The site on this target, an ABM domain-containing protein, poses a problem of mixed chemistry. It is largely helical, and its hydrophobic side chains lie among acidic, basic and neutral polar groups. A binder must cover the former without leaving the latter short of partners. All structures and outcomes here are computed, and none has been tested by experiment.

Target sequence: MIIRWWRAVAGSDAVLQQYAAHLERNTFAEMAELPGHLGATIAVKVGGTDNELVVTSLWSDLDAAGHFEQGAFDDAVVKPSTQKLLKSFDLKVEYFETLVTTGILDKD

Starting design, a 72-residue minibinder: MERRSLEEEIERLREEIRRIIEERIRRGDYSFRLMLDDFDFFFYIYAAAGDLEALKRFLERYLRRLEEEARR

The binder's second helix supplies most of the starting interface. Its Y30 and L34 rest against target S81 and L85, D37 hydrogen-bonds to target S81, and D38 pairs with target K79. Binder F41 and F42 meet the patch around target F68. On the third helix, R61 and R65 form salt bridges with target E30.

## Variant 1: R33P and R72Q

R33P with R72Q underperforms the starting design by a wide margin in silico, and no reliable complex is predicted. Binder R33 only grazes target S81, while R72 lies near the like-charged target R25. Neither contact looks essential, so a plausible cause is proline distorting the second helix, although the changes are not tested separately.

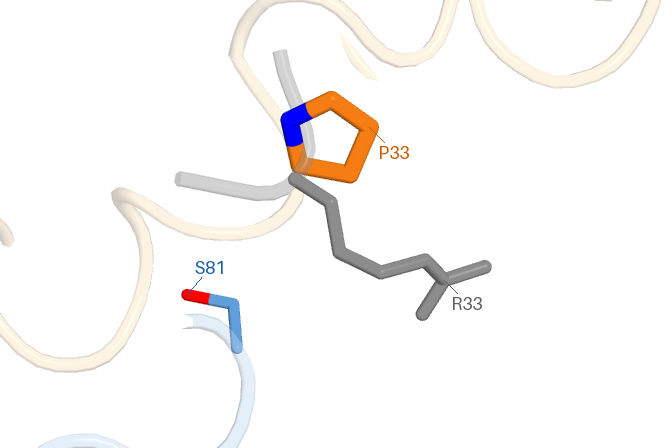
R33P laid onto the earlier design's pose near target S81, with the old side chain gray, the new one orange and target residues blue. Here and below, any dashes link polar atoms that lie close in one sampled model; a bond that most other predictions lack is treated as absent in the text.

## Variant 2: R33Q, L34K and D37I

Together, R33Q, L34K and D37I are computed to be strongly unfavorable, leaving the binding mode unresolved. Binder L34 sits against target H22, S81 and L85, where lysine would introduce a charge. Isoleucine cannot reproduce the hydrogen bonds from binder D37 to the side chain and backbone of target S81. Either mismatch could outweigh the loss of R33's marginal contact.

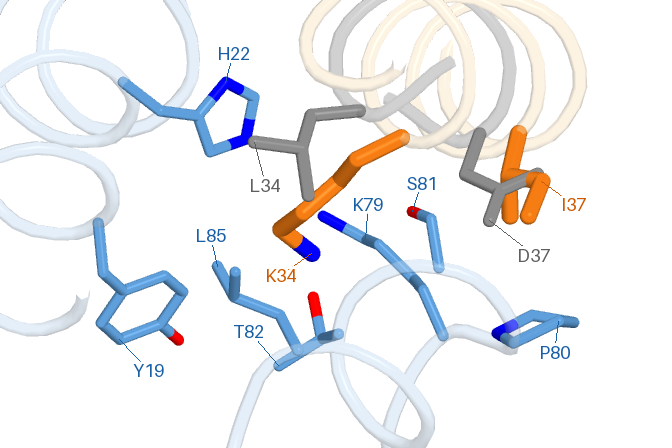
L34K and D37I laid onto the earlier pose, with target H22, K79, S81 and L85.

## Variant 3: D38Q and E69W

The pairing of D38Q and E69W falls far behind in silico and yields no dependable placement. Binder D38 hydrogen-bonds to target T27 and forms a salt bridge with target K79, while binder E69 pairs with target R25. Both changes remove a negative charge facing a basic residue, and the longer glutamine may also fit poorly beside target T27.

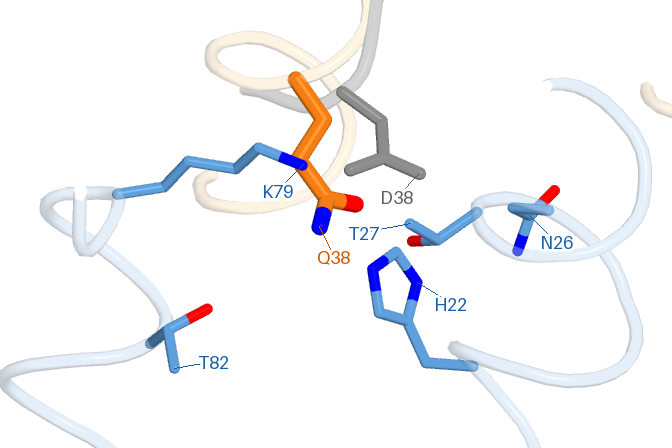
D38Q laid onto the earlier pose, with target H22, N26, T27 and K79.

## Variant 4: Y46Q and L55M

Computation rates Y46Q with L55M as highly unfavorable, and the complex becomes uncertain. Binder Y46 only brushes target E30, E33 and L34, and binder L55 has no persistent target contact. The contacts do not explain this result, though altered packing between the binder's helices is possible.

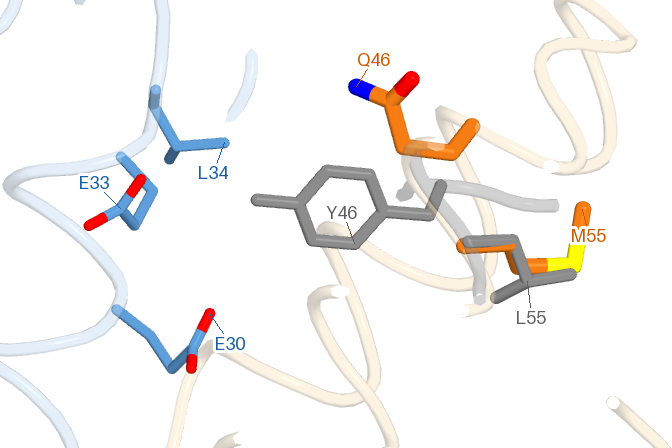
Y46Q and L55M laid onto the earlier pose, with target E30, E33 and L34.

## Variant 5: F41L and R72W

F41L plus R72W underperforms heavily in silico. The ring of binder F41 spans target F68, Q70, V77 and K79, whereas leucine reaches only F68. Tryptophan at the binder's terminus leaves target R25 and finds no other partner, and binder F42 gains contact with target L34. The reduced coverage suggests that position 41 needs a flat ring, although R72W may contribute.

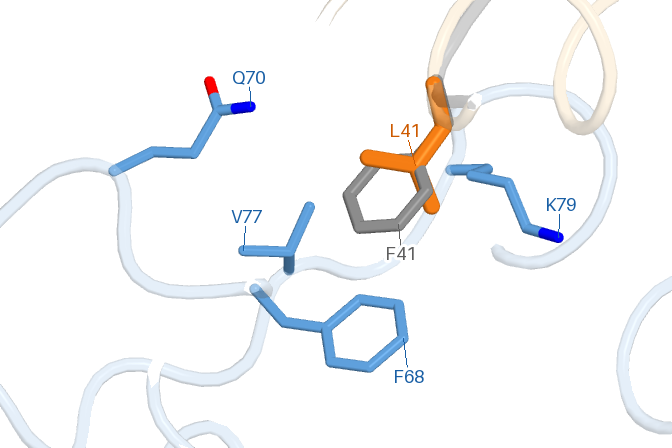
F41L with target F68, Q70, V77 and K79.

## Variant 6: Y30A and I45V

Y30A with I45V is computed to be unfavorable. Alanine gives up the tyrosine's hydrogen bond to the backbone of target S81 and its contact with target S81 and L85. Valine, like isoleucine, merely skims target L34 and H67. Binder Y46 gains contact with target L34, while D38 loses its bond to the backbone of target T27. The missing tyrosine is the likelier cause.

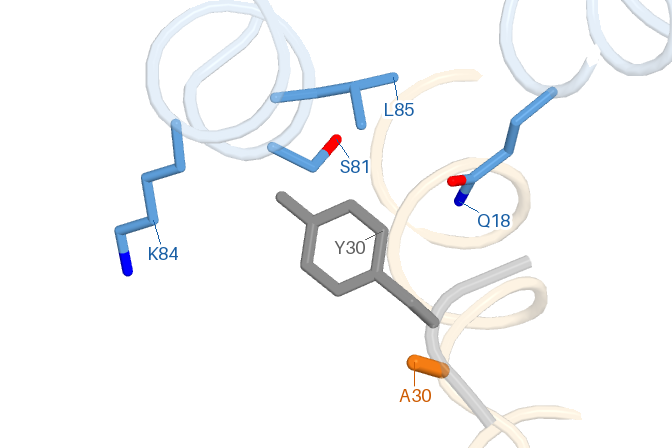
Y30A with target Q18, S81, K84 and L85.

## Variant 7: F41L, F42E and R65Y

A large predicted setback follows F41L, F42E and R65Y, with no credible docked arrangement. Binder F42 lies against target T27, E30, M31 and F68, so glutamate would put a charge beside both hydrophobic groups and another acid. R65Y removes a salt bridge to that same target E30, and F41L again removes a ring. Their shares cannot be separated.

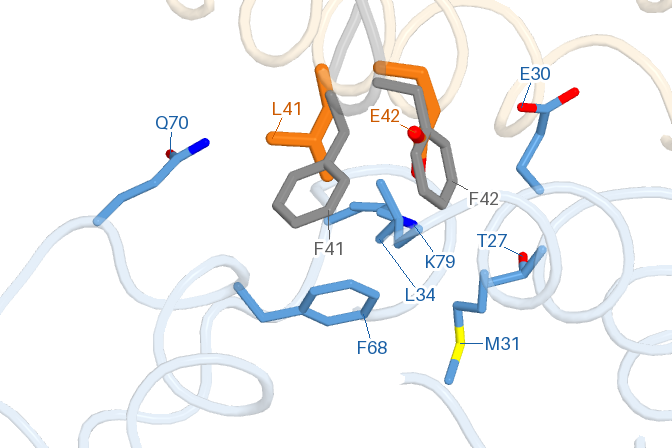
F41L and F42E laid onto the earlier pose, with target E30, M31, F68 and K79.

## Variant 8: I17V and A48R

I17V with A48R outperforms the starting design in silico. Binder A48 makes no lasting target contact, but arginine extends from the second helix to hydrogen-bond with the backbone of target H67 and E69. Its long side chain and guanidinium donors suit exposed carbonyls. Position 17, in the first helix, stays off the interface. Binder Y62 also gains contact with target E30, while R72 moves off target R25.

The added bonds plausibly explain the gain, though an indirect effect of I17V is not excluded. Both changes are carried forward in the best design so far.

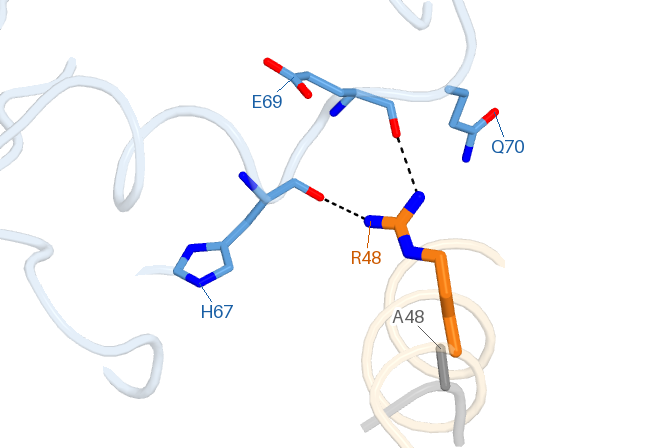
A48R with target H67, E69 and Q70.

## Variant 9: L34R, I45S and R48H

Against the best design so far, L34R, I45S and R48H are computed to be very unfavorable, and no trustworthy complex emerges. Arginine, like lysine earlier, would bring charge to the leucine's place between target H22 and L85. Histidine is probably too short to keep R48's bonds to the target backbone. Serine replaces a residue that only grazes target H67, but may also destabilize the binder's helix.

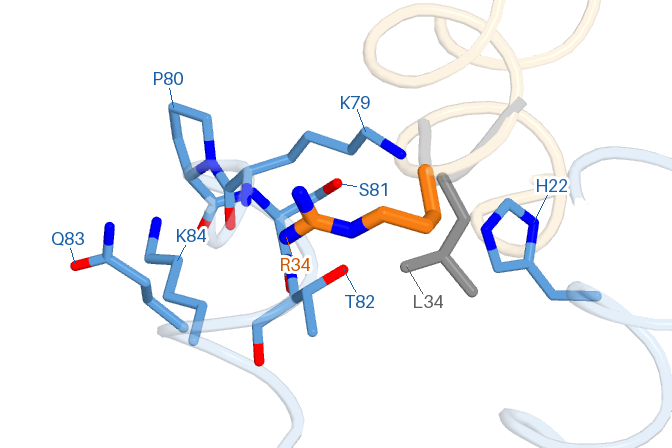
L34R laid onto the earlier pose, with target H22, K79, S81 and K84.

## Variant 10: R48E and R61S

With R48E and R61S, the design underperforms severely in silico and has no well-defined position on the target. Glutamate cannot donate hydrogen bonds to the carbonyls of target H67 and E69. Serine forfeits binder R61's salt bridges to target E30 and E33. Losing positive charge opposite these acceptors and acids is a likely explanation.

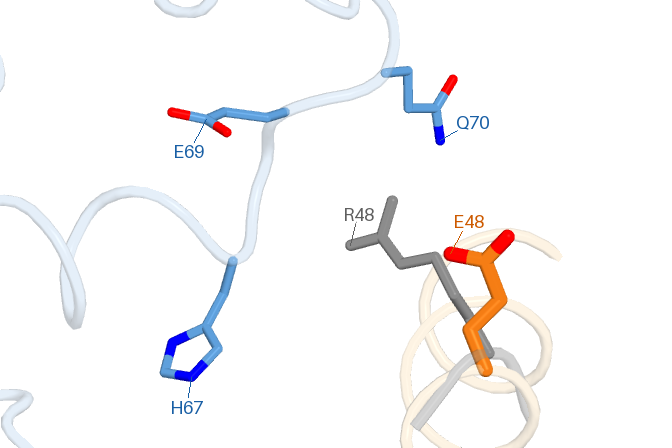
R48E laid onto the earlier pose, with target H67, E69 and Q70.

## Variant 11: F58T and R61Y

F58T and R61Y are jointly computed to be strongly unfavorable, again without a reliable binding mode. Threonine offers much less surface than binder F58, which leans on target E30. Tyrosine cannot replace R61's charge pairing with target E30 and E33. Both replacements of R61 are consistent with a need for positive charge, but neither is tested alone.

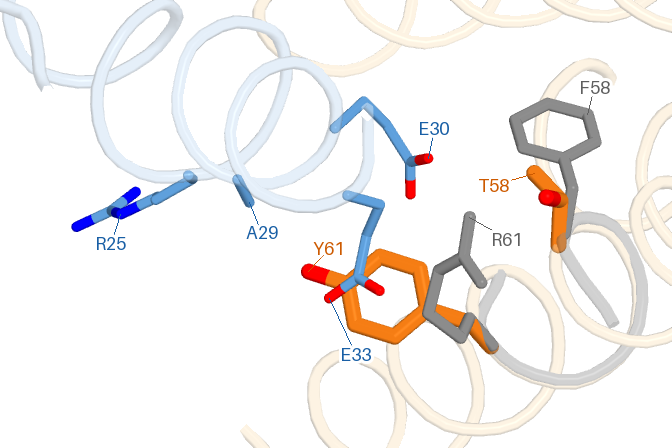
R61Y and F58T laid onto the earlier pose, with target R25, A29, E30 and E33.

## Variant 12: L34T and Y62T

In silico, L34T with Y62T underperforms the best design so far. Binder T34 stays against target H22 and S81 and adds a hydrogen bond to H22, but neither it nor binder Y30 now reaches target L85. Binder T62 loses the tyrosine's contact with target E30. Binder I45 newly meets target F68 and Y46 bonds to target E30, yet these additions apparently do not repay the lost coverage.

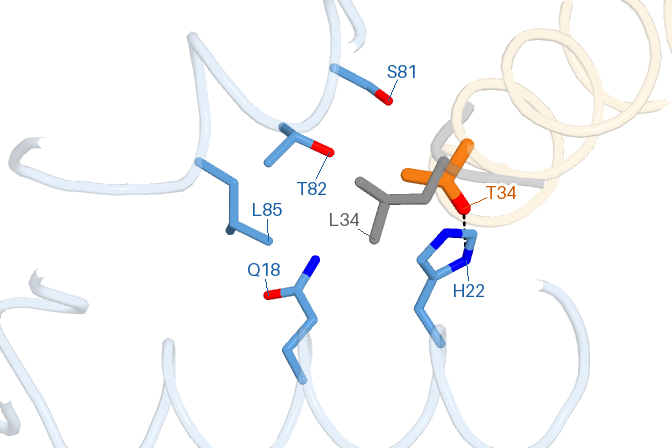
L34T with target Q18, H22, S81 and L85.

## Variant 13: I21A, Y44L and I45V

The combination of I21A, Y44L and I45V is computed to be favorable. Position 21, in the first helix, remains away from the target. Leucine at 44 largely withdraws from target Q70, which the tyrosine touched, and valine at 45 only brushes target L34 and H67. The new contacts appear at binder D38, which hydrogen-bonds to target H22 and N26 and fits against K79.

Smaller side chains may let the second helix settle differently, but no single change can be credited. The presence of I45V here also supports Y30A as the liability in variant 6. All three changes join the best design so far.

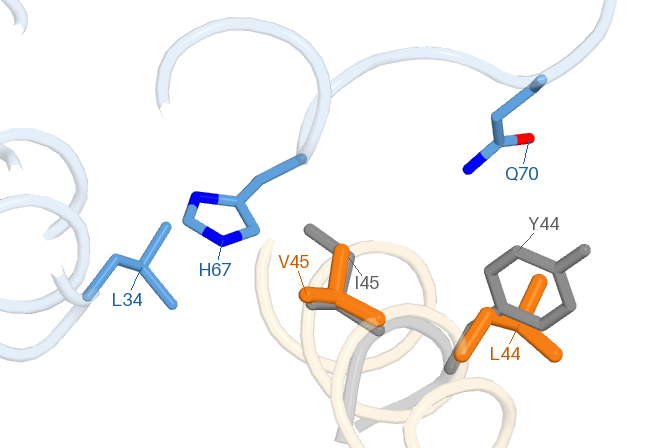
I45V and Y44L with target L34, H67 and Q70.

## Variant 14: Y30W, Y62N and R65N

Y30W, Y62N and R65N together underperform in silico. Tryptophan touches target S81 and K84 but lacks the tyrosine's backbone bond to S81 and its contact with L85. Binder Y62 and R65 both cover target N26 and E30, hydrogen-bonding to the former and charge-pairing with the latter, respectively. The asparagines seem too short to do either. Binder D38 also loses its newly gained contacts.

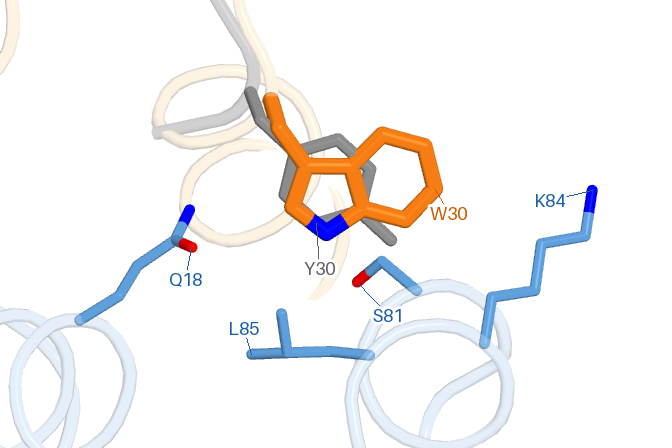
Y30W with target Q18, S81, K84 and L85.

## Variant 15: M35Q and Y62L

The computed effect of M35Q with Y62L is sharply unfavorable. Binder Q35 keeps methionine's contact with target N26 and adds a hydrogen bond, but L62 abandons target N26 and E30. Binder D38 again loses its bonds to target H22 and N26 and its close fit against K79. Threonine, asparagine and leucine at 62 all lose contact, suggesting that tyrosine's reach and hydroxyl matter.

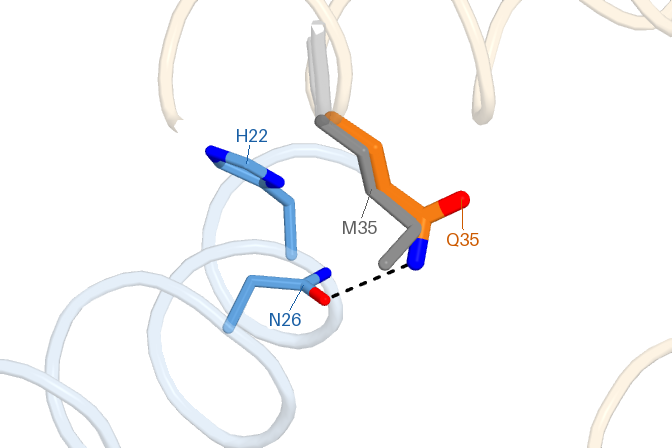
M35Q with target H22 and N26.

## Variant 16: M35I and R65K

M35I with R65K is computed to be unfavorable. Branched isoleucine only skims target H22 and N26, where methionine rested on N26. Lysine hydrogen-bonds to target N26 but loses arginine's salt bridge to E30 and its broader contact, so charge alone appears insufficient. The same contacts of binder D38 disappear, as in the other variants that alter the neighbors of target N26.

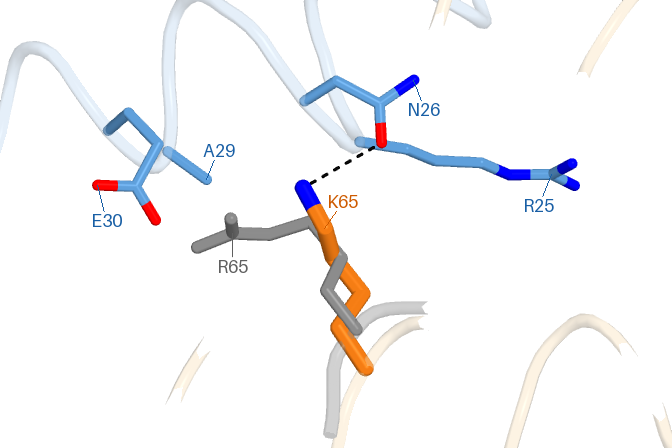
R65K with target R25, N26, A29 and E30.

## Variant 17: F41H and E69I

F41H with E69I performs about level with the best design so far in silico and is not adopted. Histidine retains contact with target F68, Q70 and K79, loses V77, and hydrogen-bonds to the backbone of F68. Isoleucine gives up the salt bridge to target R25. Binder F42 gains target L34 and R48 bonds to target Q70, while D38 and R72 loosen against target K79 and R25, respectively. Gains and losses may cancel, but the result suggests that a polar ring can serve at 41 and that the R25 salt bridge is dispensable.

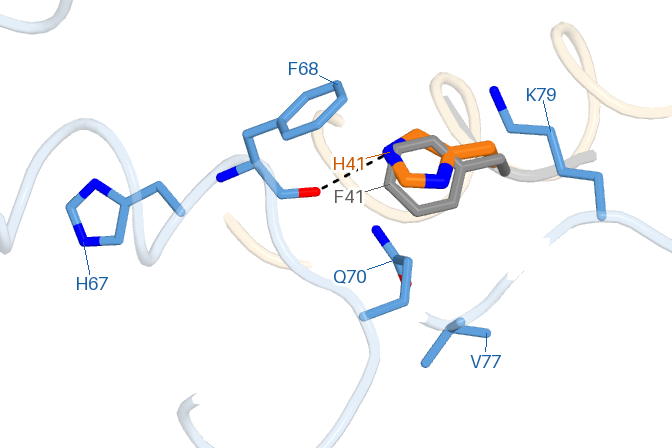
F41H with target H67, F68, Q70, V77 and K79.

## The resulting design

The best design overall is variant 13, which carries I17V, I21A, Y44L, I45V and A48R. It far outperforms the starting design in silico, and its interface is predicted with confidence.

Final sequence: MERRSLEEEIERLREEVRRIAEERIRRGDYSFRLMLDDFDFFFLVYARAGDLEALKRFLERYLRRLEEEARR

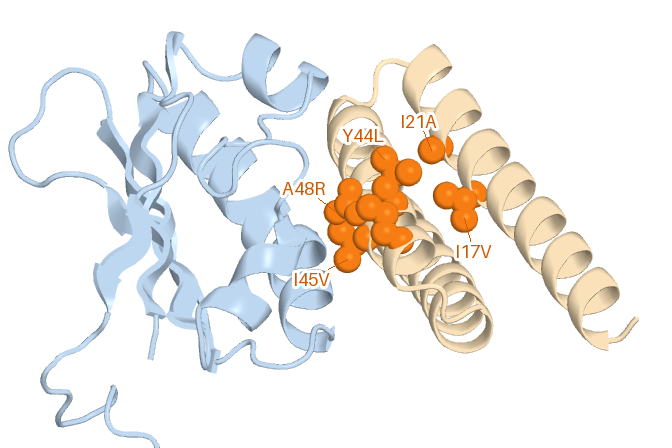
The final complex, with the target pale blue, the binder pale orange and side chains that differ from the start as orange spheres.

## What the predictions favor

Because every variant combines changes, these preferences are inferences. On the binder's second helix, the predictions favor tyrosine at 30 and leucine at 34 over target S81 and L85, with methionine at 35 against target N26. Aspartate suits 37, beside target S81, and 38, among target H22, N26, T27 and K79. Position 41 favors an aromatic ring against target F68, Q70 and K79, and 42 a phenylalanine over target M31. Arginine at 48 reaches the backbone of target E69, and smaller aliphatic residues at 17, 21, 44 and 45 accompany the predicted gains.

On the third helix, the predictions favor F58, R61, Y62 and R65 gathered around target E30, with R61 extending to target E33 and the last two covering target N26. They disfavor proline within the second helix, charge at 34 or 42, and replacement of the arginines at 48, 61 and 65. Shortening a well-placed side chain is generally unfavorable in these models, even when the variant gains a hydrogen bond.